Side-chain replacements in a minibinder against a Moorena sigma factor

The target is a sigma-70 family RNA polymerase sigma factor from Moorena.

Target sequence: MSPLPPKNWGLTPLDPQQVQYLKGYYYKLLCDCKLLHRCDSDDILSQVQEKAAEVERLERPIQSPEAWAKKVGERIIFQQKRREKSEKKFIQKLGHMMQSQIFSSPRDDLDCDGTLGQMLALALKELKQTKPDFHQLLVMRFFDELSWEQISSELEPDTAITKKTINKVRRRGSRALEKLRKIFFLNLKK

Starting binder sequence: MSREERDEERELRRETREALAVIREILERAARRARGLSPRNRRFAERIIGYATDIWRVIALLV

Computed backbone of the complex, before any changes:
């Protein structure tokens, strides 16, 4: 046996039983880390094989292939766990920032200064209470992304769609936007 | 409208535009980071960013 260097070494020296053992080990560890939705044991084995090929290119011997592959696969799985944790923190922070600054009701964040998103949410709430038609128009146009033609059709399904009917809805939408602007800046001055 | 009221409104609109520019940068940076996430987490992040972008666009129309 020649431990220095293992010549044609990747993971070729592993027999099928050793491969099945490694896959079982990786599967159990992925399950324990709750990472089966990100990758499976075959994904881990592939990455271990890529790492082994890199070590071979550097002409460094792998003296205990099964033990080495087990340790490397474990390292890769823990890296995936750290990545998943980091990604979940990013999504949580993003959701909190957007909800508290853009989507959340001002009442839910009473001890915070109003953000532009909170001021928009407040203005939309006031518009809904005082001018529900205007609120509906703005939601349809800017949040549902309907064209003025589609809105005209939705609001008056029995009326023929003409240039005149579309322009009537467009002008009403312009008035709705102007009303929202007034509410927004009046609240912002407070 | 008095001169002071016009100056106040102009300043408030300017401050709002400056805040929108900051929010736009945050949304663009978040979108770039979201593209590097795993597929499931990317979909979640892109949905949140999309809602925020829609709100940003509406506020931009007001200023």
């Amino acid at each position: 046996m020649s431990p220095l260097p293992p010549k044609n070494w990747g993971l070729t020296p592993l027999d099928p039983q050793q491969v099945q053992y490694l896959k079982g080990y990786y599967y159990k560890l992925l399950c324990d880390c709750k990472l089966l939705h990100r990758c499976d044991s075959d994904d881990i084995l592939s990455q271990v094989q890529e790492k082994a090929a890199e070590v071979e290119r550097l002409e460094r011997p792998i003296q205990s292939p099964e033990a080495w592959a087990k340790k490397v696969g474990e390292r890769i799985i823990f890296q995936q766990k750290r990545r998943e944790k980091s990604e979940k923190k990013f999504i949580q922070k993003l959701g909190h920032m957007m909800q508290s600054q853009i989507f959340s009701s001002p009442r839910d964040d009473l001890d915070c200064d109003g953000t532009l998103g909170q001021m928009l949410a407040l203005a939309l709430k006031e518009l809904k209470q005082t001018k529900p038609d205007f609120h509906q128009l703005l939601v349809m146009r800017f949040f549902d992304e309907l064209s003025w033609e589609q809105i005209s059709s939705e609001l008056e399904p029995d009326t023929a769609i003409t240039k005149k009917t579309i322009n009537k809805v467009r002008r009403r939408g312009s008035r709705a936007l102007e009303k929202l602007r007034k509410i927004f800046f009046l609240n912002l001055k407070k | 409208m008095s001169r002071e009221e016009r100056d106040e409104e102009r300043e408030l609109r300017r401050e709002t535009r400056e805040a929108l520019a900051v929010i736009r940068e945050i949304l663009e940076r978040a979108a770039r980071r979201a593209r590097g996430l795993s597929p499931r987490n990317r979909r979640f992040a892109e949905r949140i960013i999309g809602y925020a972008t829609d709100i940003w666009r509406v506020i931009a129309l007001l200023v």

Every structure and binding outcome described here is a computational prediction, not a measurement.

Step 1 makes the binder replacements L12V/R33M in helix 1. L12 lies against target F185, L188 and K189, and R33 against target F90. When the pair enters the binder, predicted affinity falls, so the starting design stays. M33 still meets target F90, while V12 touches target R107 and L188. Lost packing by the shorter valine may outweigh new salt bridges elsewhere.

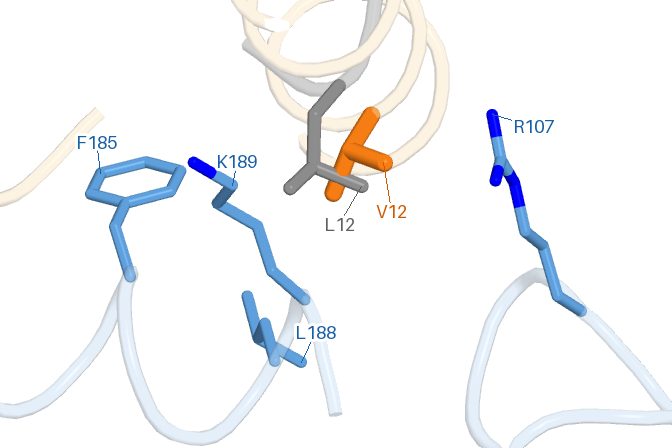
L12V with target R107, F185, L188 and K189, showing the old side chain in gray, the new in orange and target residues in blue. The close-ups each come from a single predicted structure, whose polar contacts are dashed; the discussion ignores those that don't recur across predictions.

Step 2 tries I48G/L62W in helix 2. I48 contacts target L94 and M98, while L62 sits among target L180, R181 and F184. Against the starting design, the variant is at a large disadvantage in predicted binding. It cannot be placed reliably. Glycine removes packing and tends to weaken helices, and tryptophan may be too bulky.

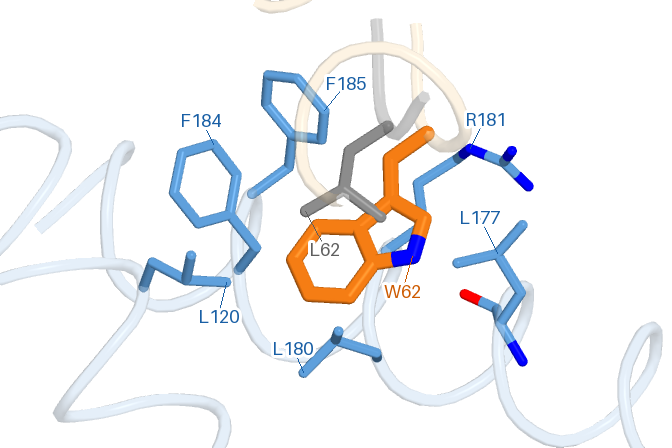
L62W laid onto the earlier design's pose, with target L180, R181 and F184.

Step 3 tests N41M/L61K in helix 2. N41 hydrogen-bonds to target E84 and E87, and L61 rests on target F142. After these replacements, the binder is expected to bind far more loosely. No dependable binding geometry emerges. Methionine cannot reproduce asparagine's hydrogen bonds, and lysine may bring charge to a nonpolar contact.

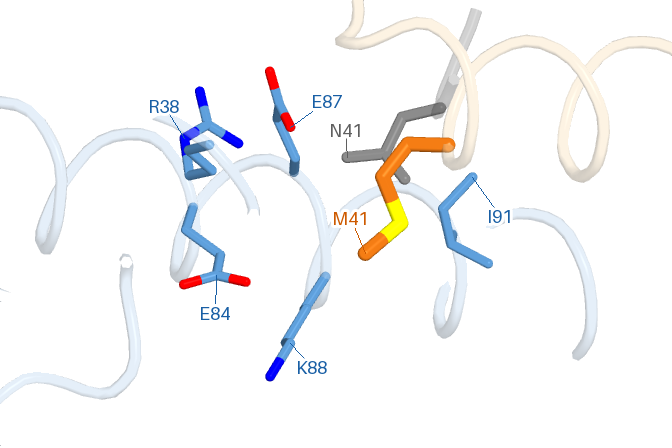
N41M with target E84, E87 and I91.

Step 4 introduces R33Y/I59M. R33 touches target F90, and I59, in helix 2, meets target L116, L120 and F184. With both in place, predicted binding falls. Y33 keeps its partner, but M59 loses target F184 and binder T16 loses target L116, suggesting a poorer hydrophobic fit.

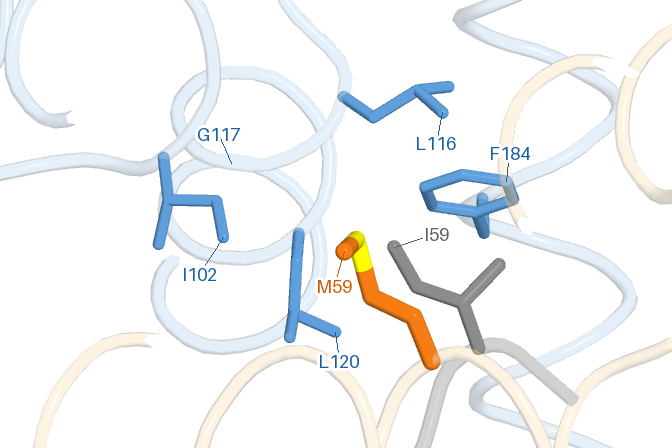
I59M with target L116, L120 and F184.

Step 5 makes D54R/V58L in helix 2. D54 sits near the similarly charged target E145, and V58 contacts target L120 and F143. Predicted binding with this pair improves, and it is carried forward in the best design so far. R54 lies against target E145 and hydrogen-bonds to the backbone of target F143. L58 additionally reaches target F142 and L180, and binder R57 gains a salt bridge to target E145. Relieved repulsion and fuller packing are both plausible causes, though their effects are not separated.

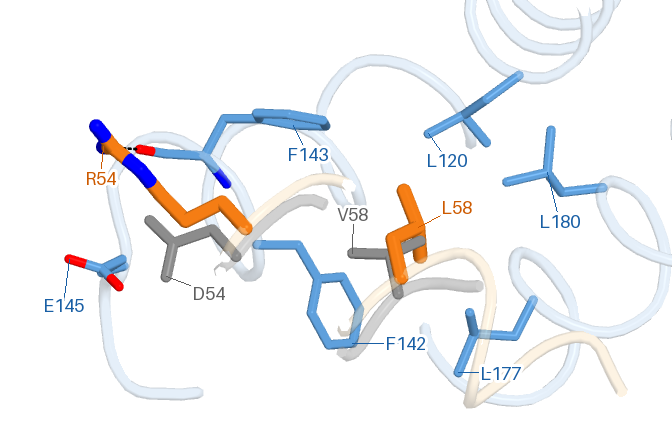
D54R/V58L with target L120, F142, F143, E145 and L180.

Step 6 tries E9S/L37R. E9, in helix 1, forms a salt bridge with target K189, and L37, in the connecting loop, leans on target E87 and F90. Should the pair be adopted, the target is predicted to be held far more weakly. The arrangement of the complex is uncertain, but losing the salt bridge or the loop's nonpolar contact could be responsible.

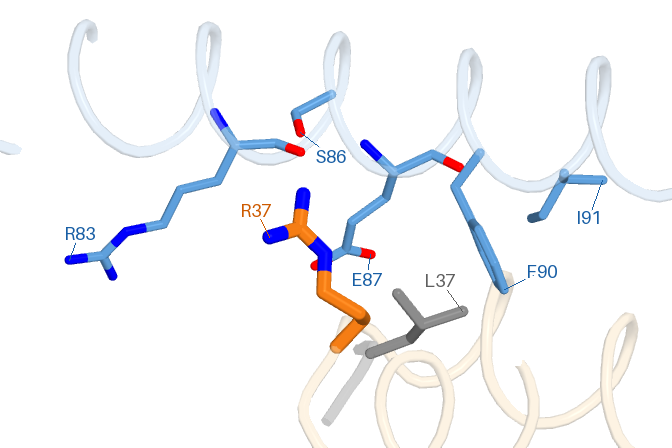
L37R laid onto the earlier design's pose, with target E87, F90 and I91.

Step 7 tests F44V/L61A in helix 2. F44 touches target I91, while L61 touches target F142 and hydrogen-bonds through its backbone to target R181. When these replacements go in, predicted affinity rises, and both join the best design so far. Those contacts persist, A61 adds target L177, and binder L58 reaches target L124, although binder I59 loses target F184. Smaller side chains may let the helix settle more closely, but neither can be credited alone.

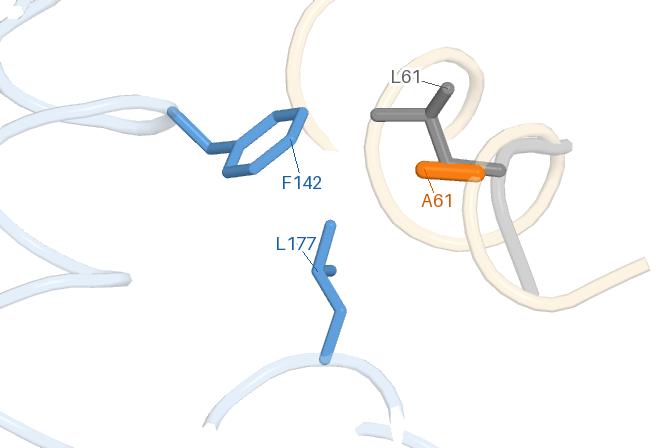
L61A with target F142 and L177.

Step 8 introduces I26T/I55Q. I26, in helix 1, contacts target I102, and I55, in helix 2, contacts target F103 and F143. Against the best design so far, predicted binding is about tied, and the pair is not kept. T26 shifts to target M97, while Q55 retains both aromatic partners and adds target L120. Glutamine's methylene groups may stand in for isoleucine.

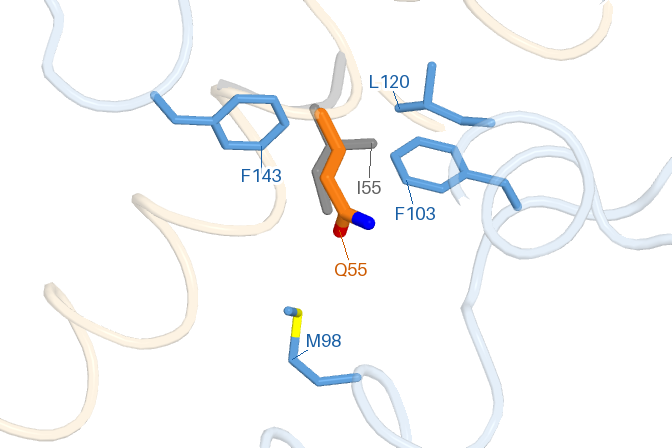
I55Q with target F103, L120 and F143.

Step 9 makes L27I/S38E. L27, in helix 1, meets target M98 and I102, and loop residue S38 hydrogen-bonds to target R38 and E87. After the change, the binder is expected to bind much as before. I27 keeps only target M98. E38 lies against target H37 and R38 and preserves the backbone hydrogen bond to target E87, which may be enough to position the loop.

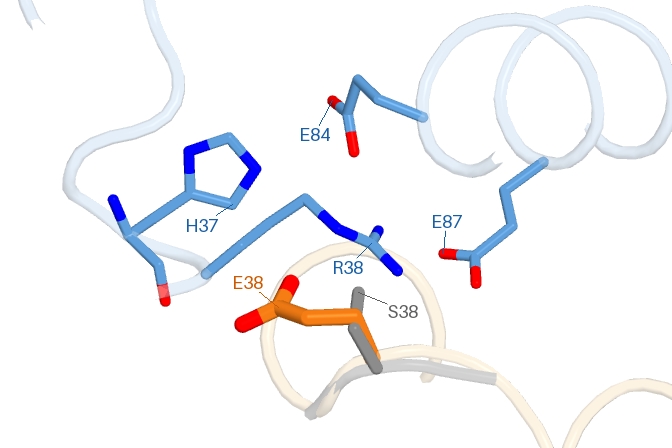
S38E with target H37, R38 and E87.

Step 10 tries V44D/L58Y. V44 touches target I91, and L58 nestles among target L120, L124, F142, F143 and L180. With these in place, modelled binding falls. D44 only grazes the target, Y58 loses target F143 and L180, and binder R54 loses its hydrogen bond to the target backbone. Tyrosine may fit this pocket poorly, and aspartate is an unlikely partner for isoleucine.

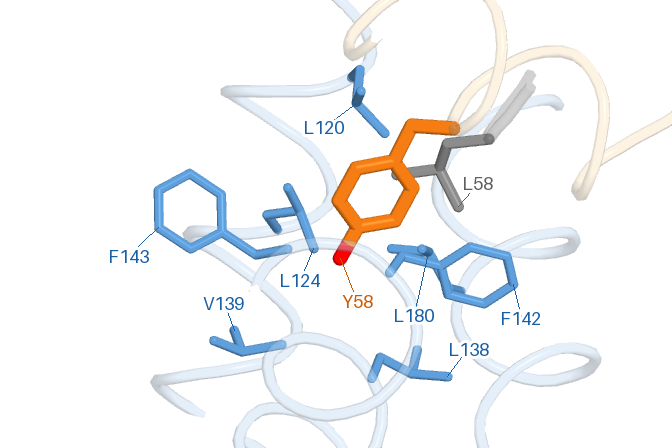
L58Y with target L120, L124, F142, F143 and L180.

Step 11 tests L12A/I26T. L12 now contacts target R107, F185, L188 and K189, and I26 contacts target I102. Predicted binding with this pair holds. A12 keeps only target F185, and T26 just brushes target M97. Bulk at binder position 12 thus seems dispensable, so lost packing alone does not explain step 1.

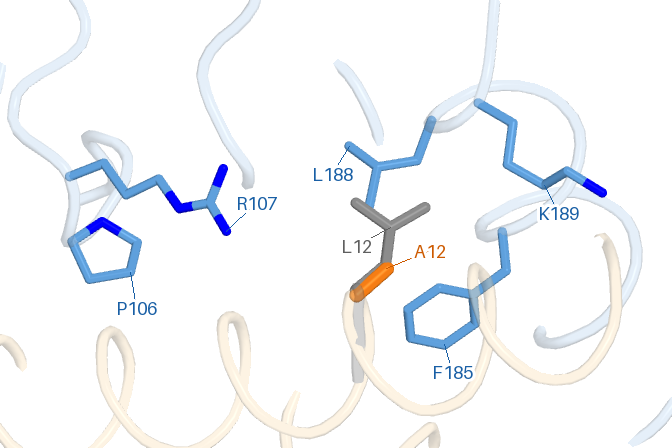
L12A with target R107, F185, L188 and K189.

Step 12 introduces T16I/N41R. T16, in helix 1, touches target L116, and N41 hydrogen-bonds to target E84 and E87. Should both be adopted, the target is expected to be held about equally tightly. I16 adds target P106 and F185. R41 forms a salt bridge with target E84 but approaches the positive target R38 and K88, so gains and repulsion may cancel.

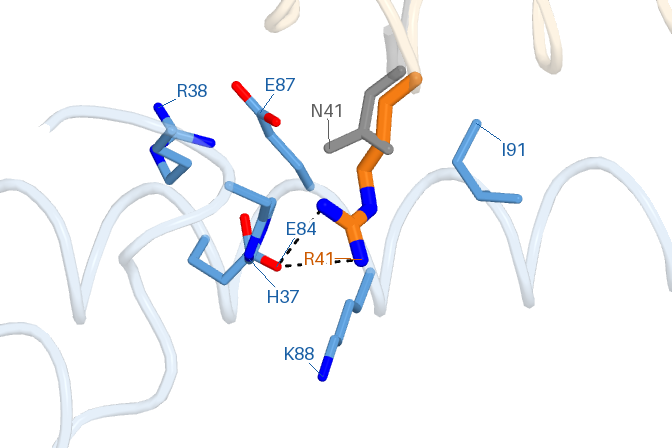
N41R with target R38, E84, E87 and K88.

Step 13 makes I49F/L62Q in helix 2. I49 rests on target L94, and L62 on target L180, R181 and F184. When the binder takes these replacements, predicted affinity falls sharply. F49 keeps its partner, whereas Q62 hydrogen-bonds to the backbone of target R181 but loses target L180 and F184. A polar amide probably suits this hydrophobic site poorly, although F49 may contribute.

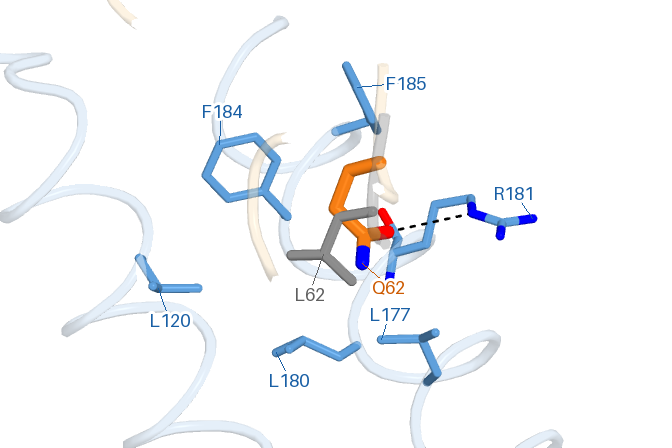
L62Q with target L180, R181 and F184.

Step 14 tries A45D/A52I in helix 2. A45 lightly contacts target F90, I91 and L94, and A52 sits against target M98 and F103. In predicted binding, the best design so far has a large advantage over this variant. The binder shifts, D45 finds no stable partner, and I52 merely skims target L94. This close approach probably leaves little room for added charge or bulk.

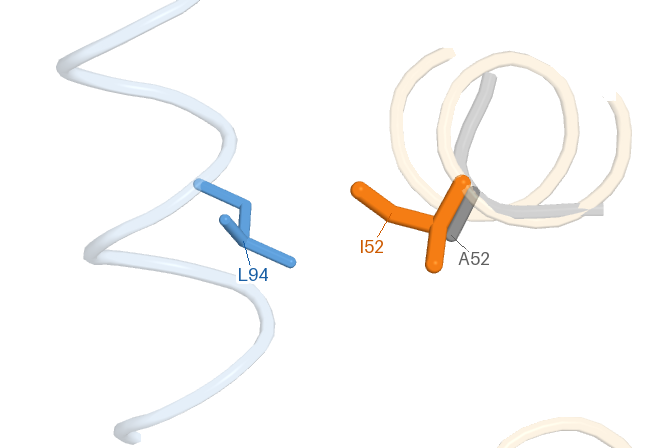
A52I with target L94, the old binder laid onto the new pose.

Step 15 tests E8Q/E9Y in helix 1, where the glutamates form salt bridges with target R107 and K189, respectively. After these replacements, the binder is predicted to bind about as before. Both bridges vanish, while Y9 keeps contact with target F185. The bridges appear dispensable, which points toward L37R in step 6 without proving it responsible.

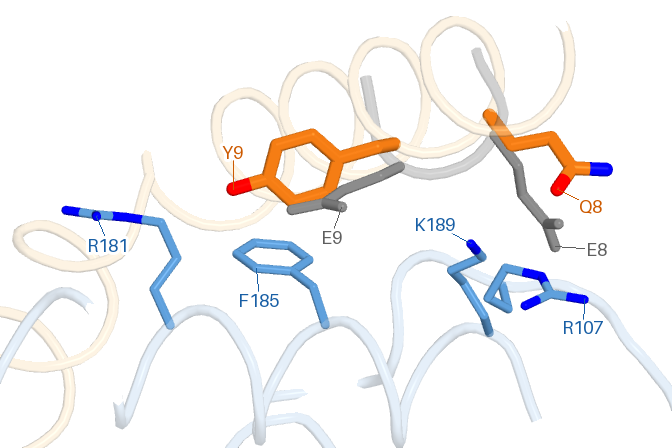
E8Q/E9Y with target R107, F185 and K189.

Step 16 introduces E15L/I26T in helix 1. E15 touches target P106, and I26 touches target I102. With the pair in place, computed binding stays roughly level. L15 moves to target L110 and T26 keeps its partner, suggesting that this part of the target accepts varied side chains.

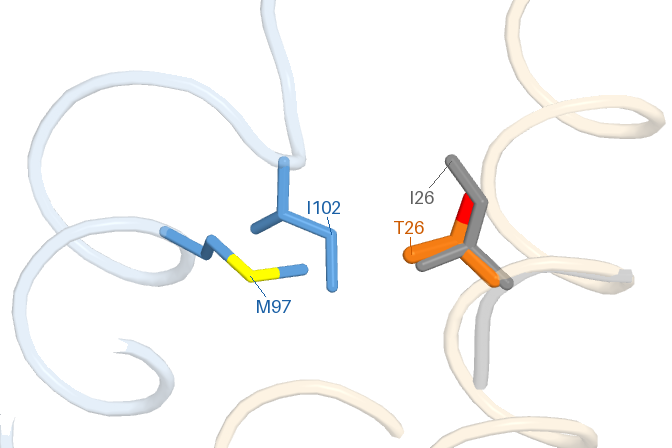
I26T with target M97 and I102.

Step 17 makes A34I/I55R. A34, in helix 1, scarcely reaches target F90, and I55 lies against target F103 and F143. Predicted binding with these replacements holds. I34 now rests on target F90. R55 keeps both aromatic contacts, adds target L120 and hydrogen-bonds to the backbone of target M98 and Q99. The cost of partly burying a charge may offset these gains.

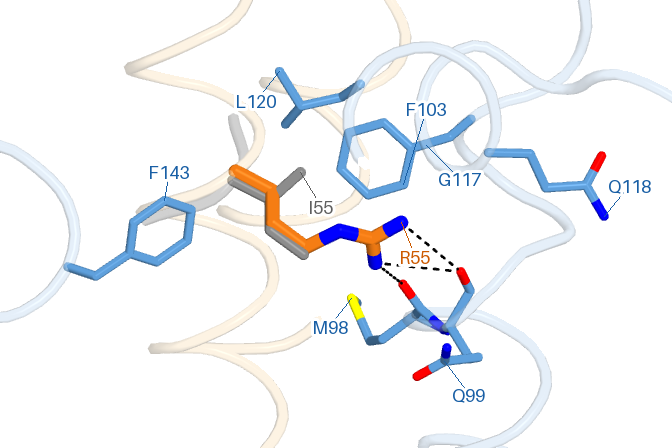
I55R with target M98, Q99, F103, L120 and F143.

The best design overall is that of step 7, which carries F44V/D54R/V58L/L61A and is predicted to bind far better than the start.

Final binder sequence: MSREERDEERELRRETREALAVIREILERAARRARGLSPRNRRVAERIIGYATRIWRLIAALV

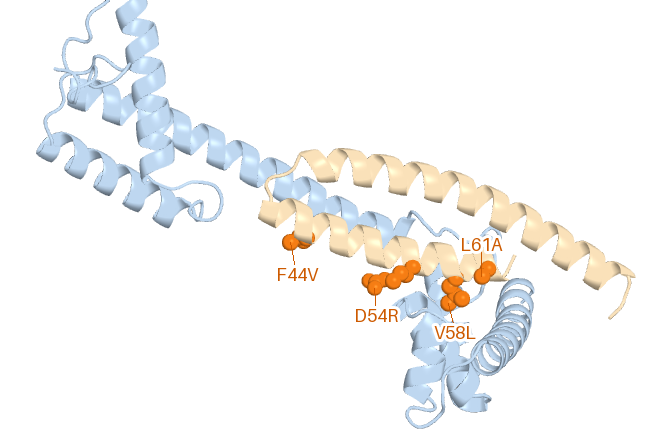
The whole final complex, with the target pale blue, the binder pale orange and side chains that differ from the start as orange spheres.

The predictions favor a binder whose helix 2 presents a closely fitted nonpolar face. Leucine suits binder position 58, among target L120, L124, F142, F143 and L180, and position 62, against target L180 and F184. Binder I48 and I49 cover target L94, binder I59 meets target L116 and L120, and binder L37 rests on target F90 from the loop. Small side chains are favored at binder positions 44, 45, 52 and 61, as is arginine over aspartate at 54, beside target E145. Binder positions 8, 15, 26, 38 and 55 are among those that appear tolerant.

Because replacements come in pairs, these preferences remain inferences. The predictions disfavor variants with charge at binder positions 37, 44, 45 or 61, large aromatics at 58 or 62, glycine at 48, bulk at 52, methionine at 41 or 59, or a polar side chain at 62.